Mutations in a nanobody directed at a bacterial MbtH family protein

The nanobody covered a surface of the bacterial MbtH family protein where a β-strand lies beside a helix, with exposed backbone groups and hydrophobic side chains close together. The structures and outcomes described here all came from computation, and none was tested experimentally.

Target sequence: MTLKGTQYKVVINHEEQYSIIPVDGRITLGWREVGKVGTQADCLKYIEEVWTDMKPSDRDRILLSIRGK

Starting nanobody sequence: QVQLVETGGGLVQAGGSLRLSCAASGRSTGLNAMAWFRQAPGTEREFVALIYRGGSTNYADSVKGRFVISRDNDKNMAYLQMNSLKSEDTAIYYCGASPPGLVLLPGNLHIGLYWGQGTQVTVSS

Backbone model:
């Protein structure tokens, strides 16, 4: 159960993993804000929209391969 | 969105066993964490157990050695085997699941979960 109207923020680590913490919460070592704030539902929707199982380095390598065709 | 449906609740005598099941459906396949929480009347929902997609588990101290969480990733199912049940285990049990890419942080295990509607477990003496 989540509290309605409670504000949360989305955080990310270097492994492209996401989490959600209260907006005034201390950021765990190794995590950073992505700039998304909202209800838990807003933050979950954001994560579902932006998440990929492809690491940034893999994504860049694939994009470079496509461009080099 | 994820839909979660719990089954397997019921009335059981102290010392008995129950197995809870949670079926996940919806567009969000590949759920990262699946978890069980419980809530007795007049209390806040409390953590029971969680299991990540890779098999890593964590348990509340009050259930260690008695409860076992497991999952079937291909069927999007999680299970809670509850043994040696006590009257204190009486509660509504809720299944929770996180989307792919979301990791639950210590101290905030309840944040970032989709929730089911719950199933009642009643342990009589």
């Amino acid at each position: 159960m989540t509290l309605k109207g409670t504000q949360y923020k989305v955080v990310i680590n270097h492994e492209e993993q996401y989490s959600i913490i209260p907006v005034d919460g201390r950021i765990t070592l190794g995590w950073r804000e992505v700039g998304k704030v909202g209800t838990q539902a807003d933050c979950l929707k954001y994560i579902e929209e932006v998440w990929t199982d492809m690491k940034p380095s893999d994504r860049d390598r694939i994009l470079l391969s496509i461009r080099g065709k | 969105q994820v839909q979660l449906v719990e089954t397997g609740g019921g009335l059981v005598q102290a010392g008995g066993s129950l197995r809870l099941s949670c079926a996940a459906s919806g567009r969000s396949t590949g759920l990262n964490a699946m978890a069980w929480f419980r809530q007795a009347p007049g209390t806040e929902r409390e953590f029971v157990a969680l299991i990540y997609r890779g098999g890593s588990t964590n348990y509340a101290d009050s259930v260690k050695g008695r409860f076992v969480i497991s999952r079937d990733n291909d069927k999007n199912m999680a299970y809670l085997q509850m043994n040696s049940l006590k009257s204190e285990d009486t509660a509504i049990y809720y299944c929770g699941a996180s989307p792919p890419g979301l990791v639950l942080l210590p101290g905030n295990l309840h944040i970032g979960l989709y929730w089911g509607q719950g199933t009642q477990v009643t342990v009589s003496s």

Residues are numbered sequentially along each chain rather than by an antibody scheme, and all mutations were in the binder. The starting design engaged the target through its third complementarity-determining loop, CDR3. Binder Gly101 and Val103 formed backbone hydrogen bonds with target Tyr18 in the strand, while binder Pro99, Pro100 and Tyr114 lay along the helical stretch bearing target Leu44, Glu48 and Trp51. This design was the initial running best.

In round 1, Gly112Phe + Tyr114Val, both in CDR3, was expected to weaken binding greatly. The backbone of Gly112 had hydrogen-bonded to target Gln40, and Tyr114 had rested against target Leu44 and Glu48, hydrogen-bonding to the latter. The variant could not be placed reliably on the target. Valine lacks tyrosine's reach and hydroxyl, and phenylalanine may have crowded the glycine site.

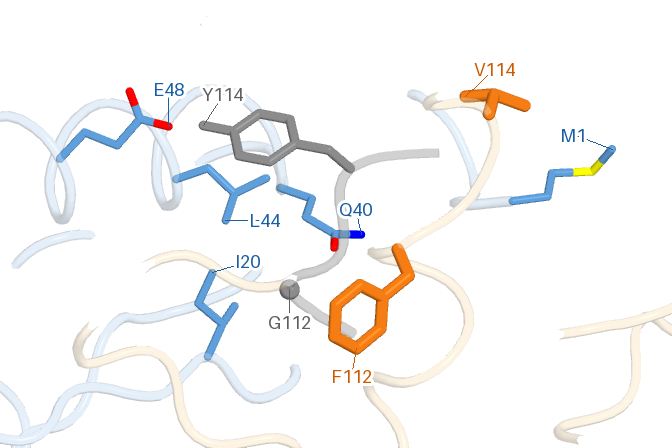
Gly112Phe + Tyr114Val overlaid on the earlier pose near target Gln40, Leu44 and Glu48, with old side chains gray, new ones orange and target residues blue. Here and below, any dashes link polar atoms that lie close in one sampled model; only those that persist from model to model count as bonds in the text.

In round 2, the predicted effect of Leu105Asn + Gly112Tyr on binding was strongly unfavorable. Leu105 in CDR3 had lain against target Ser19 and Trp31, and a polar amide would cover that indole less well. The pose was again uncertain. Both variants with a ring at position 112 had now fared poorly, although each carried another mutation.

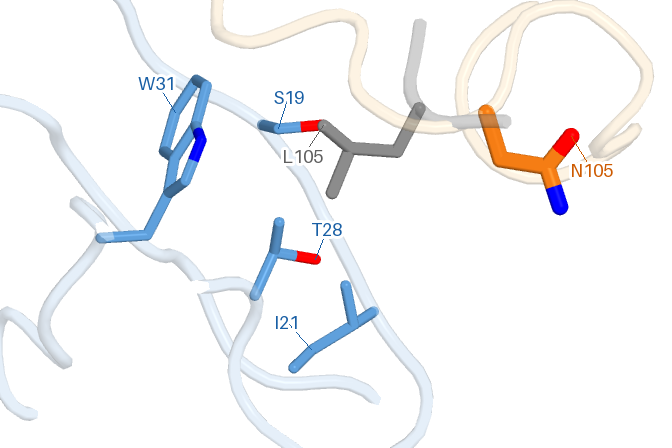
Leu105Asn overlaid on the earlier pose, with target Ser19 and Trp31.

In round 3, Ser28Thr + Gly101Gln + Asn108Tyr was modelled as a strongly affinity-enhancing change, and it became the running best. Gln101 kept the backbone bond to target Tyr18, while its side chain lay against target Tyr18, Ile47 and Trp51 and hydrogen-bonded to the Ile47 backbone. Tyr108, also in CDR3, met target Ile21 and Pro22, where asparagine had made no lasting contact. Position 28 in CDR1 had no stable contact before or after.

The pose shifted, bringing binder Ile111 against target Gln40. Binder Pro99 lost contact with target Glu48, Leu102 lost target Ile47, and Leu113 lost its backbone bond to target Gln40. The added coverage of hydrophobic surface by Gln101 and Tyr108 plausibly outweighed these losses, but neither mutation was tested alone.

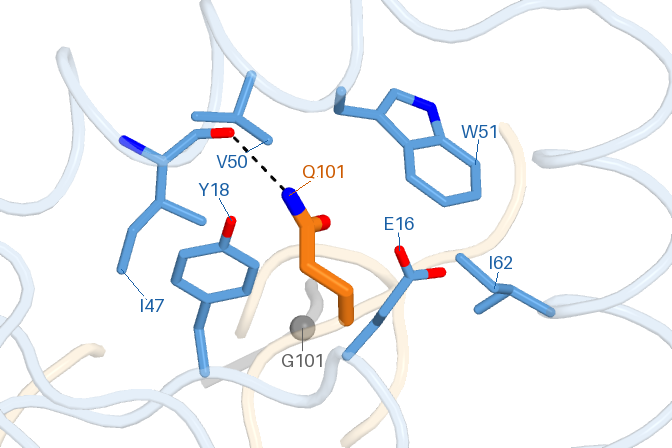
Gly101Gln with target Tyr18, Ile47 and Trp51.

In round 4, Gly55Asn + Tyr114Lys was likely a major setback. Gly55 in CDR2 had only grazed target Lys69, and asparagine found no steady partner. Lys114 lost the tyrosine's contacts with target Leu44 and Glu48 and formed no lasting salt bridge, although binder Val103 gained contact with target Trp31. An opposite charge near Glu48 therefore seemed a poor substitute for a ring with a hydroxyl.

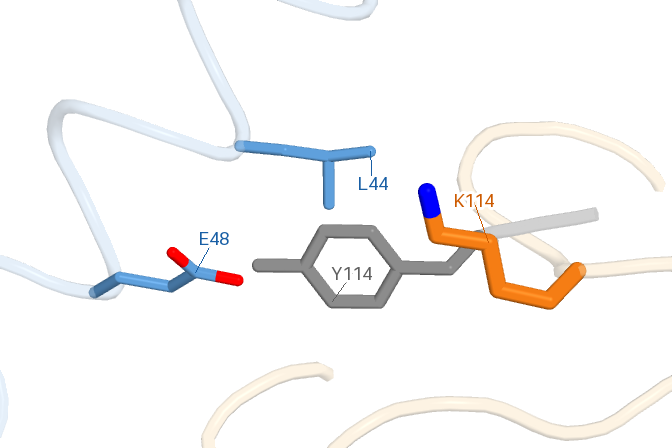
Tyr114Lys with target Leu44 and Glu48.

Introduced into the running best in round 5, Ser56Tyr + Tyr108Ile produced a large predicted loss in binding. Ser56 in CDR2 had hydrogen-bonded to the backbone of target Lys69, and Tyr108 had covered target Ile21 and Pro22. No dependable pose emerged. The larger residue at 56 may have displaced the hydroxyl, and isoleucine offers no flat face to a proline.

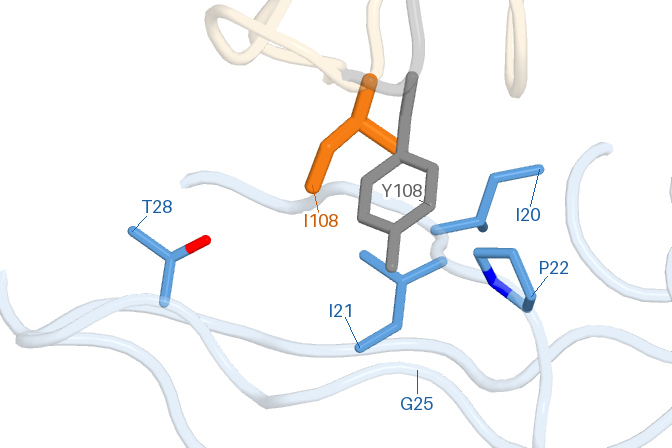
Tyr108Ile with target Ile21 and Pro22.

Round 6 examined Arg27Asn + Leu102Ser, and the computed result was a large loss relative to the running best. Arg27 in CDR1 had only brushed target Glu48 and Thr52, whereas Leu102 in CDR3 had rested on target Ile20. The variant's position was unresolved. Serine would leave Ile20 poorly covered, and asparagine removed a positive charge near Glu48.

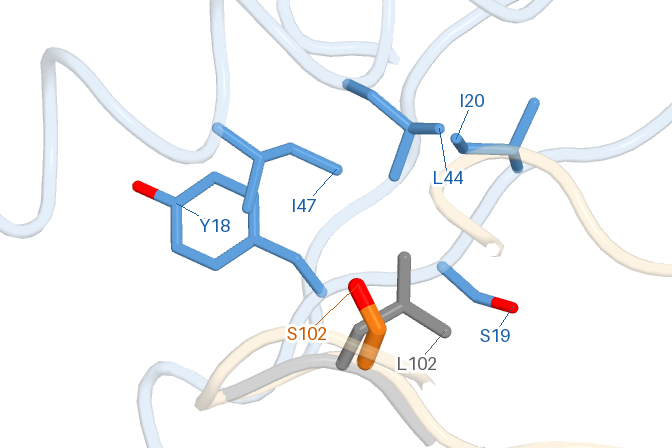
Leu102Ser overlaid on the earlier pose, with target Tyr18, Ser19 and Ile20.

In round 7, Gly30Phe + Asn32Trp in CDR1 was expected to weaken binding sharply. Gly30 had made no regular contact, and Asn32 had lain against target Ile66. The variant had no trustworthy placement. The large rings may have crowded the interface or distorted the loop, but the contacts did not establish a cause.

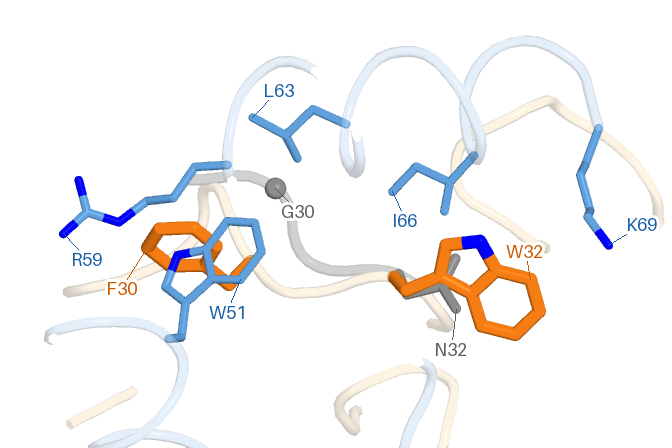
Gly30Phe + Asn32Trp overlaid on the earlier pose, with target Trp51, Leu63 and Ile66.

In round 8, the modelled effect of Pro100Val + Tyr108Leu was highly unfavorable. Pro100 had sat against target Trp51 and Tyr108 against target Ile21 and Pro22, each pairing a proline with an aromatic ring. Both replacements were hydrophobic, yet the pose became uncertain, suggesting that shape or loop rigidity mattered in at least one position.

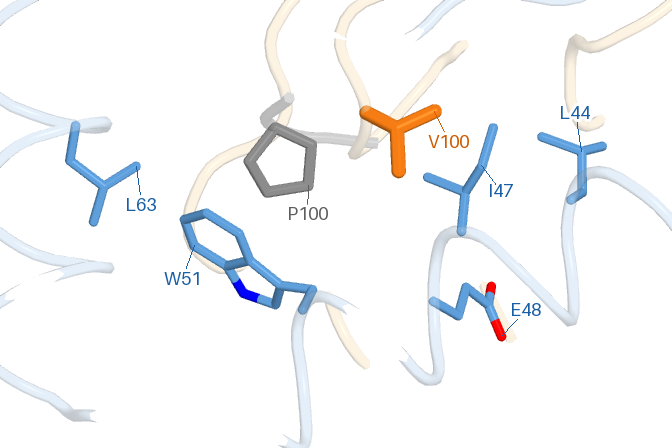
Pro100Val overlaid on the earlier pose, with target Ile47, Glu48 and Trp51.

In round 9, Ser56Ala + Leu102Val + Leu113Asn was predicted to be a strongly affinity-reducing change. Alanine removed the hydroxyl available to the backbone of target Lys69, and valine shortened the side chain facing target Ile20. Leu113 in CDR3 had only skimmed target Gln40 and Leu44. With no reliable pose, these effects could not be separated.

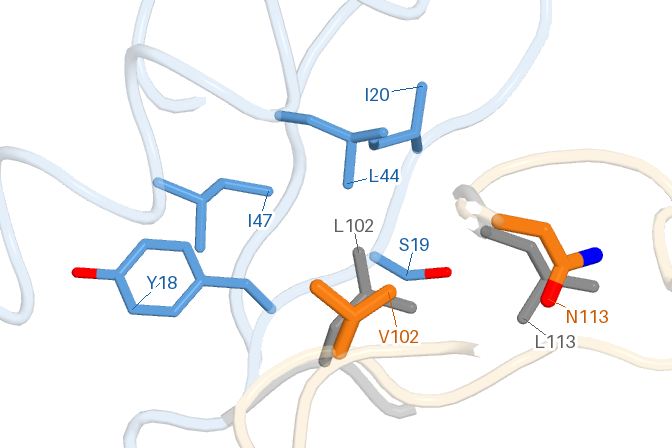
Leu102Val + Leu113Asn with target Ile20, Leu44 and Ile47.

In round 10, Thr29Asp + His110Asp was likely an improvement, and it became the running best. Thr29 in CDR1 had lacked a stable partner, whereas Asp29 hydrogen-bonded to target Trp51, whose indole NH suits a carboxylate acceptor. Position 110 in CDR3 stayed in marginal contact with target Gln40, and binder Pro99 regained target Glu48. The new hydrogen bond was a plausible cause, though a contribution from Asp110 could not be excluded.

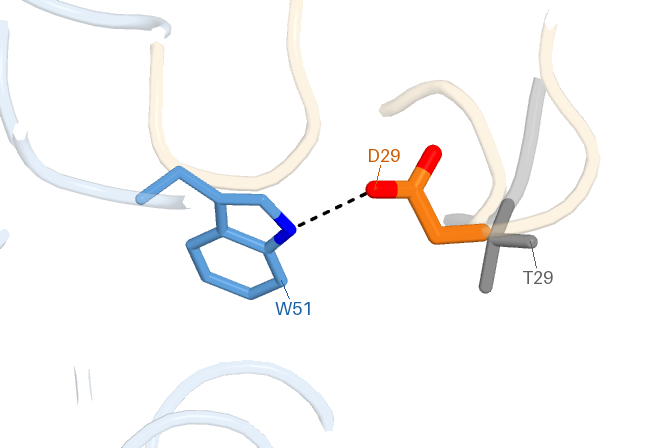
Thr29Asp with target Trp51.

Added to the running best in round 11, Arg53Met + Pro100Met produced a steep fall in predicted binding. Arg53 in CDR2 had spanned target Leu63 and Ile66, but methionine kept only Ile66. Met100 retained target Trp51 and also reached Leu63 and Ile66, and binder Val103 gained target Trp31. These added contacts did not explain the result, which may have reflected loss of the proline's rigidity or the arginine's reach and charge.

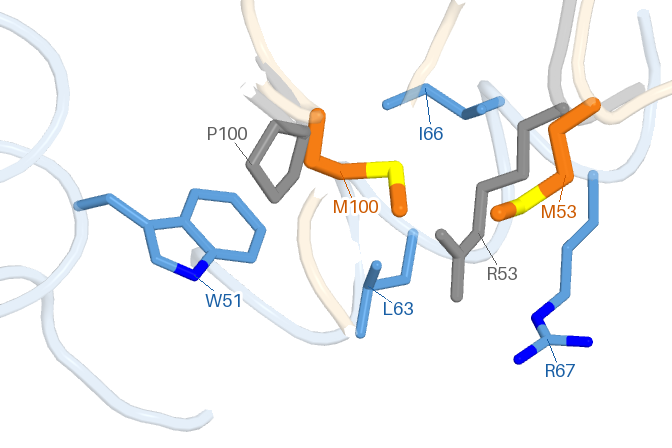
Arg53Met + Pro100Met with target Trp51, Leu63 and Ile66.

Round 12 examined Gly54Leu + Tyr108Arg, and predicted binding fell far below the running best. Gly54 in CDR2 had been in slight contact with target Ile66, Arg67 and Lys69, and leucine grazed only Ile66. Arg108 did not hold target Ile21 or Pro22, a nonpolar patch presumably ill suited to a charge. Binder Asp29 lost its bond to target Trp51, Pro99 lost target Glu48, and a salt bridge that binder Arg27 had by then formed with Glu48 broke. New backbone bonds from binder Gln1 to target Glu48 and from Leu113 to target Gln40 apparently did not compensate.

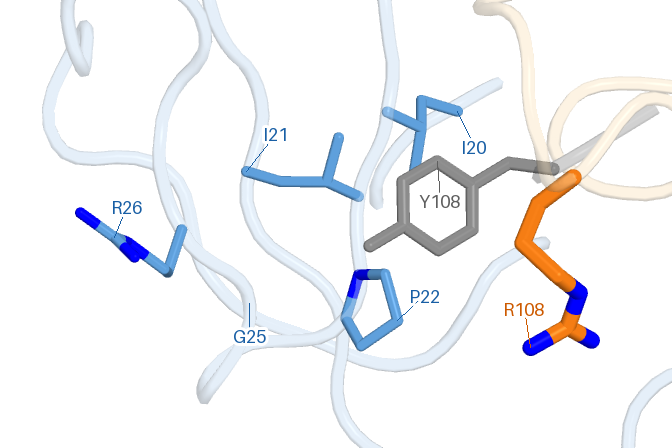
Tyr108Arg with target Ile21, Pro22 and Arg26.

In round 13, Pro100Asn + Tyr108Leu was expected to weaken binding severely. The mutations replaced the rings facing target Trp51 and target Ile21 and Pro22, and the pose was indeterminate. The resemblance to round 8 was consistent with a cost from the shared Leu108, but both variants also lacked Pro100.

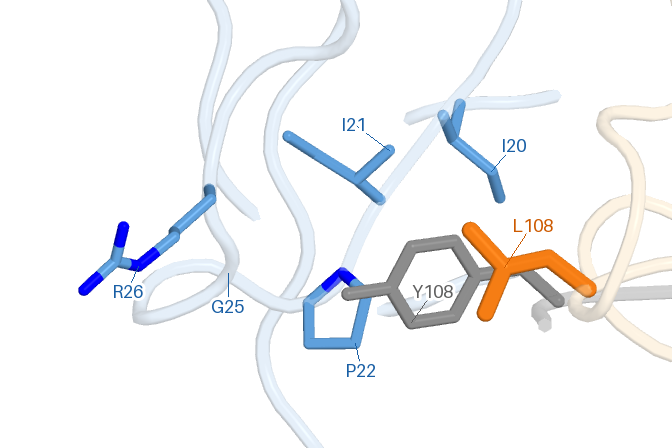
Tyr108Leu with target Ile21 and Pro22.

In round 14, the computed effect of Arg53His + Tyr108Ser was very unfavorable. His53 kept target Ile66 and exchanged Leu63 for Arg67. Ser108, probably too short, made no lasting contact with target Ile21 or Pro22. Binder Arg27 and Pro99 both lost target Glu48, as in round 12, suggesting that the disturbance spread beyond the mutated sites.

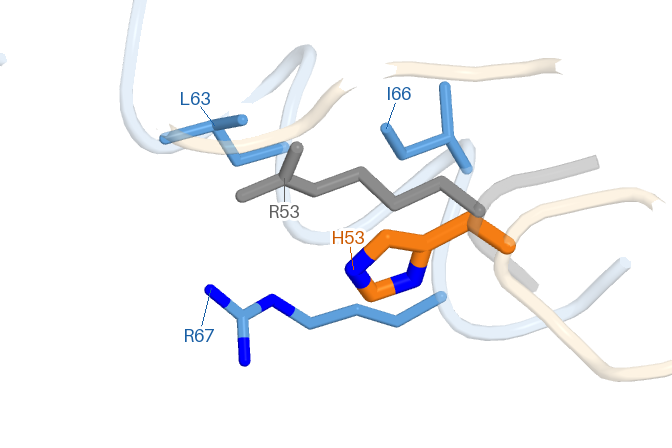
Arg53His with target Leu63, Ile66 and Arg67.

In round 15, Val103Leu + Ile111Arg in CDR3 was modelled as a strongly affinity-reducing change. Val103 had touched target Gln17 and hydrogen-bonded through its backbone to target Tyr18 and Ser19. Ile111 had nestled among target Tyr8, Ile20, Pro22 and Gln40. No credible pose was obtained. Arginine would bring a charge into a largely hydrophobic site, and leucine favors strand geometry less than valine does.

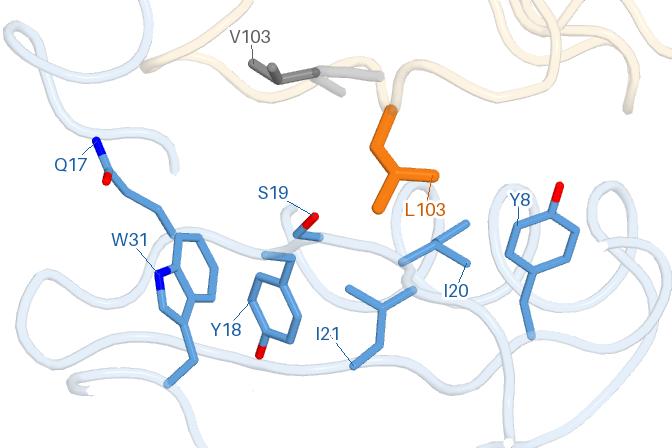
Val103Leu overlaid on no other change of view, with target Gln17, Tyr18 and Ser19.

In round 16, Asp29Gly + Ile111Thr + Tyr114Phe was likely a setback, though a less severe one. Gly29 lost the bond to target Trp51, and Thr111 kept target Tyr8 and Ile20 but not Pro22 or Gln40. Phe114 held neither target Glu48 nor Leu44, suggesting that the hydroxyl had helped seat the ring. Binder Pro99 lost target Leu44 and Glu48, and Pro100 lost target Trp51. Along the strand and nearby loop, binder Leu102 gained target Ser19, Val103 gained target Trp31, and Tyr108 hydrogen-bonded to the backbone of target Arg26, apparently without offsetting the weakened helix contacts.

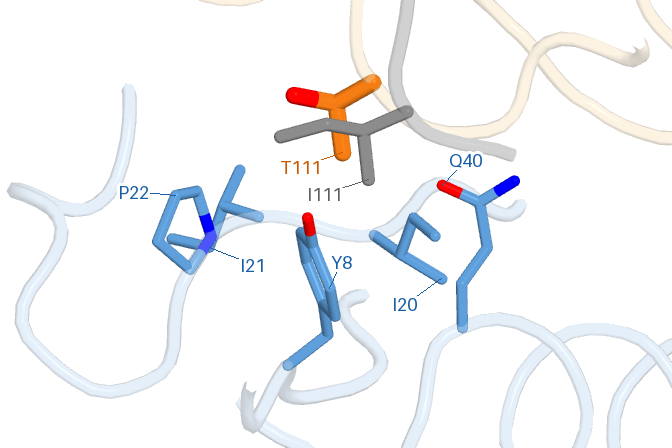
Ile111Thr with target Tyr8, Ile20, Pro22 and Gln40.

The best design overall was that of round 10, carrying Ser28Thr + Thr29Asp + Gly101Gln + Asn108Tyr + His110Asp. Its interface was modelled with confidence, and its predicted binding was far better than that of the starting design.

Final nanobody sequence: QVQLVETGGGLVQAGGSLRLSCAASGRTDGLNAMAWFRQAPGTEREFVALIYRGGSTNYADSVKGRFVISRDNDKNMAYLQMNSLKSEDTAIYYCGASPPQLVLLPGYLDIGLYWGQGTQVTVSS

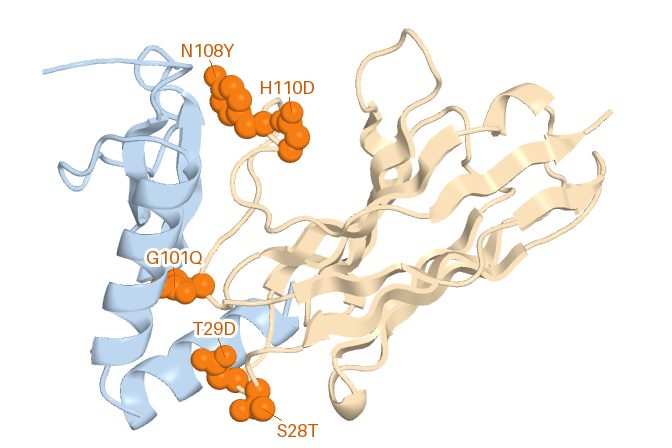
The final complex, with the target pale blue, the binder pale orange and side chains that differ from the start shown as orange spheres.

The predictions favored a binder that held the strand and the adjacent helix together, although every mutation came with others, so individual preferences remained inferences. Along the strand, they favored backbone pairing of binder positions 101 and 103 with target Tyr18, leucine at 102 against target Ile20, and leucine at 105 against target Trp31. Tyrosine at 108 and isoleucine at 111 covered the hydrophobic patch around target Pro22. Glutamine at 101 linked strand to helix by reaching target Ile47 and Trp51.

On the helical side, the favored binder residues were prolines at 99 and 100, an acceptor such as aspartate at 29 for target Trp51, and Tyr114 and Arg27 as polar partners for target Glu48. Asn32 and Arg53 covered target Ile66, with the arginine also reaching Leu63. The predictions argued against variants with bulky residues in place of Gly30, Asn32, Gly54 or Gly112, shorter or charged replacements at the hydrophobic sites, or the loss of Pro100, Tyr108 or Tyr114.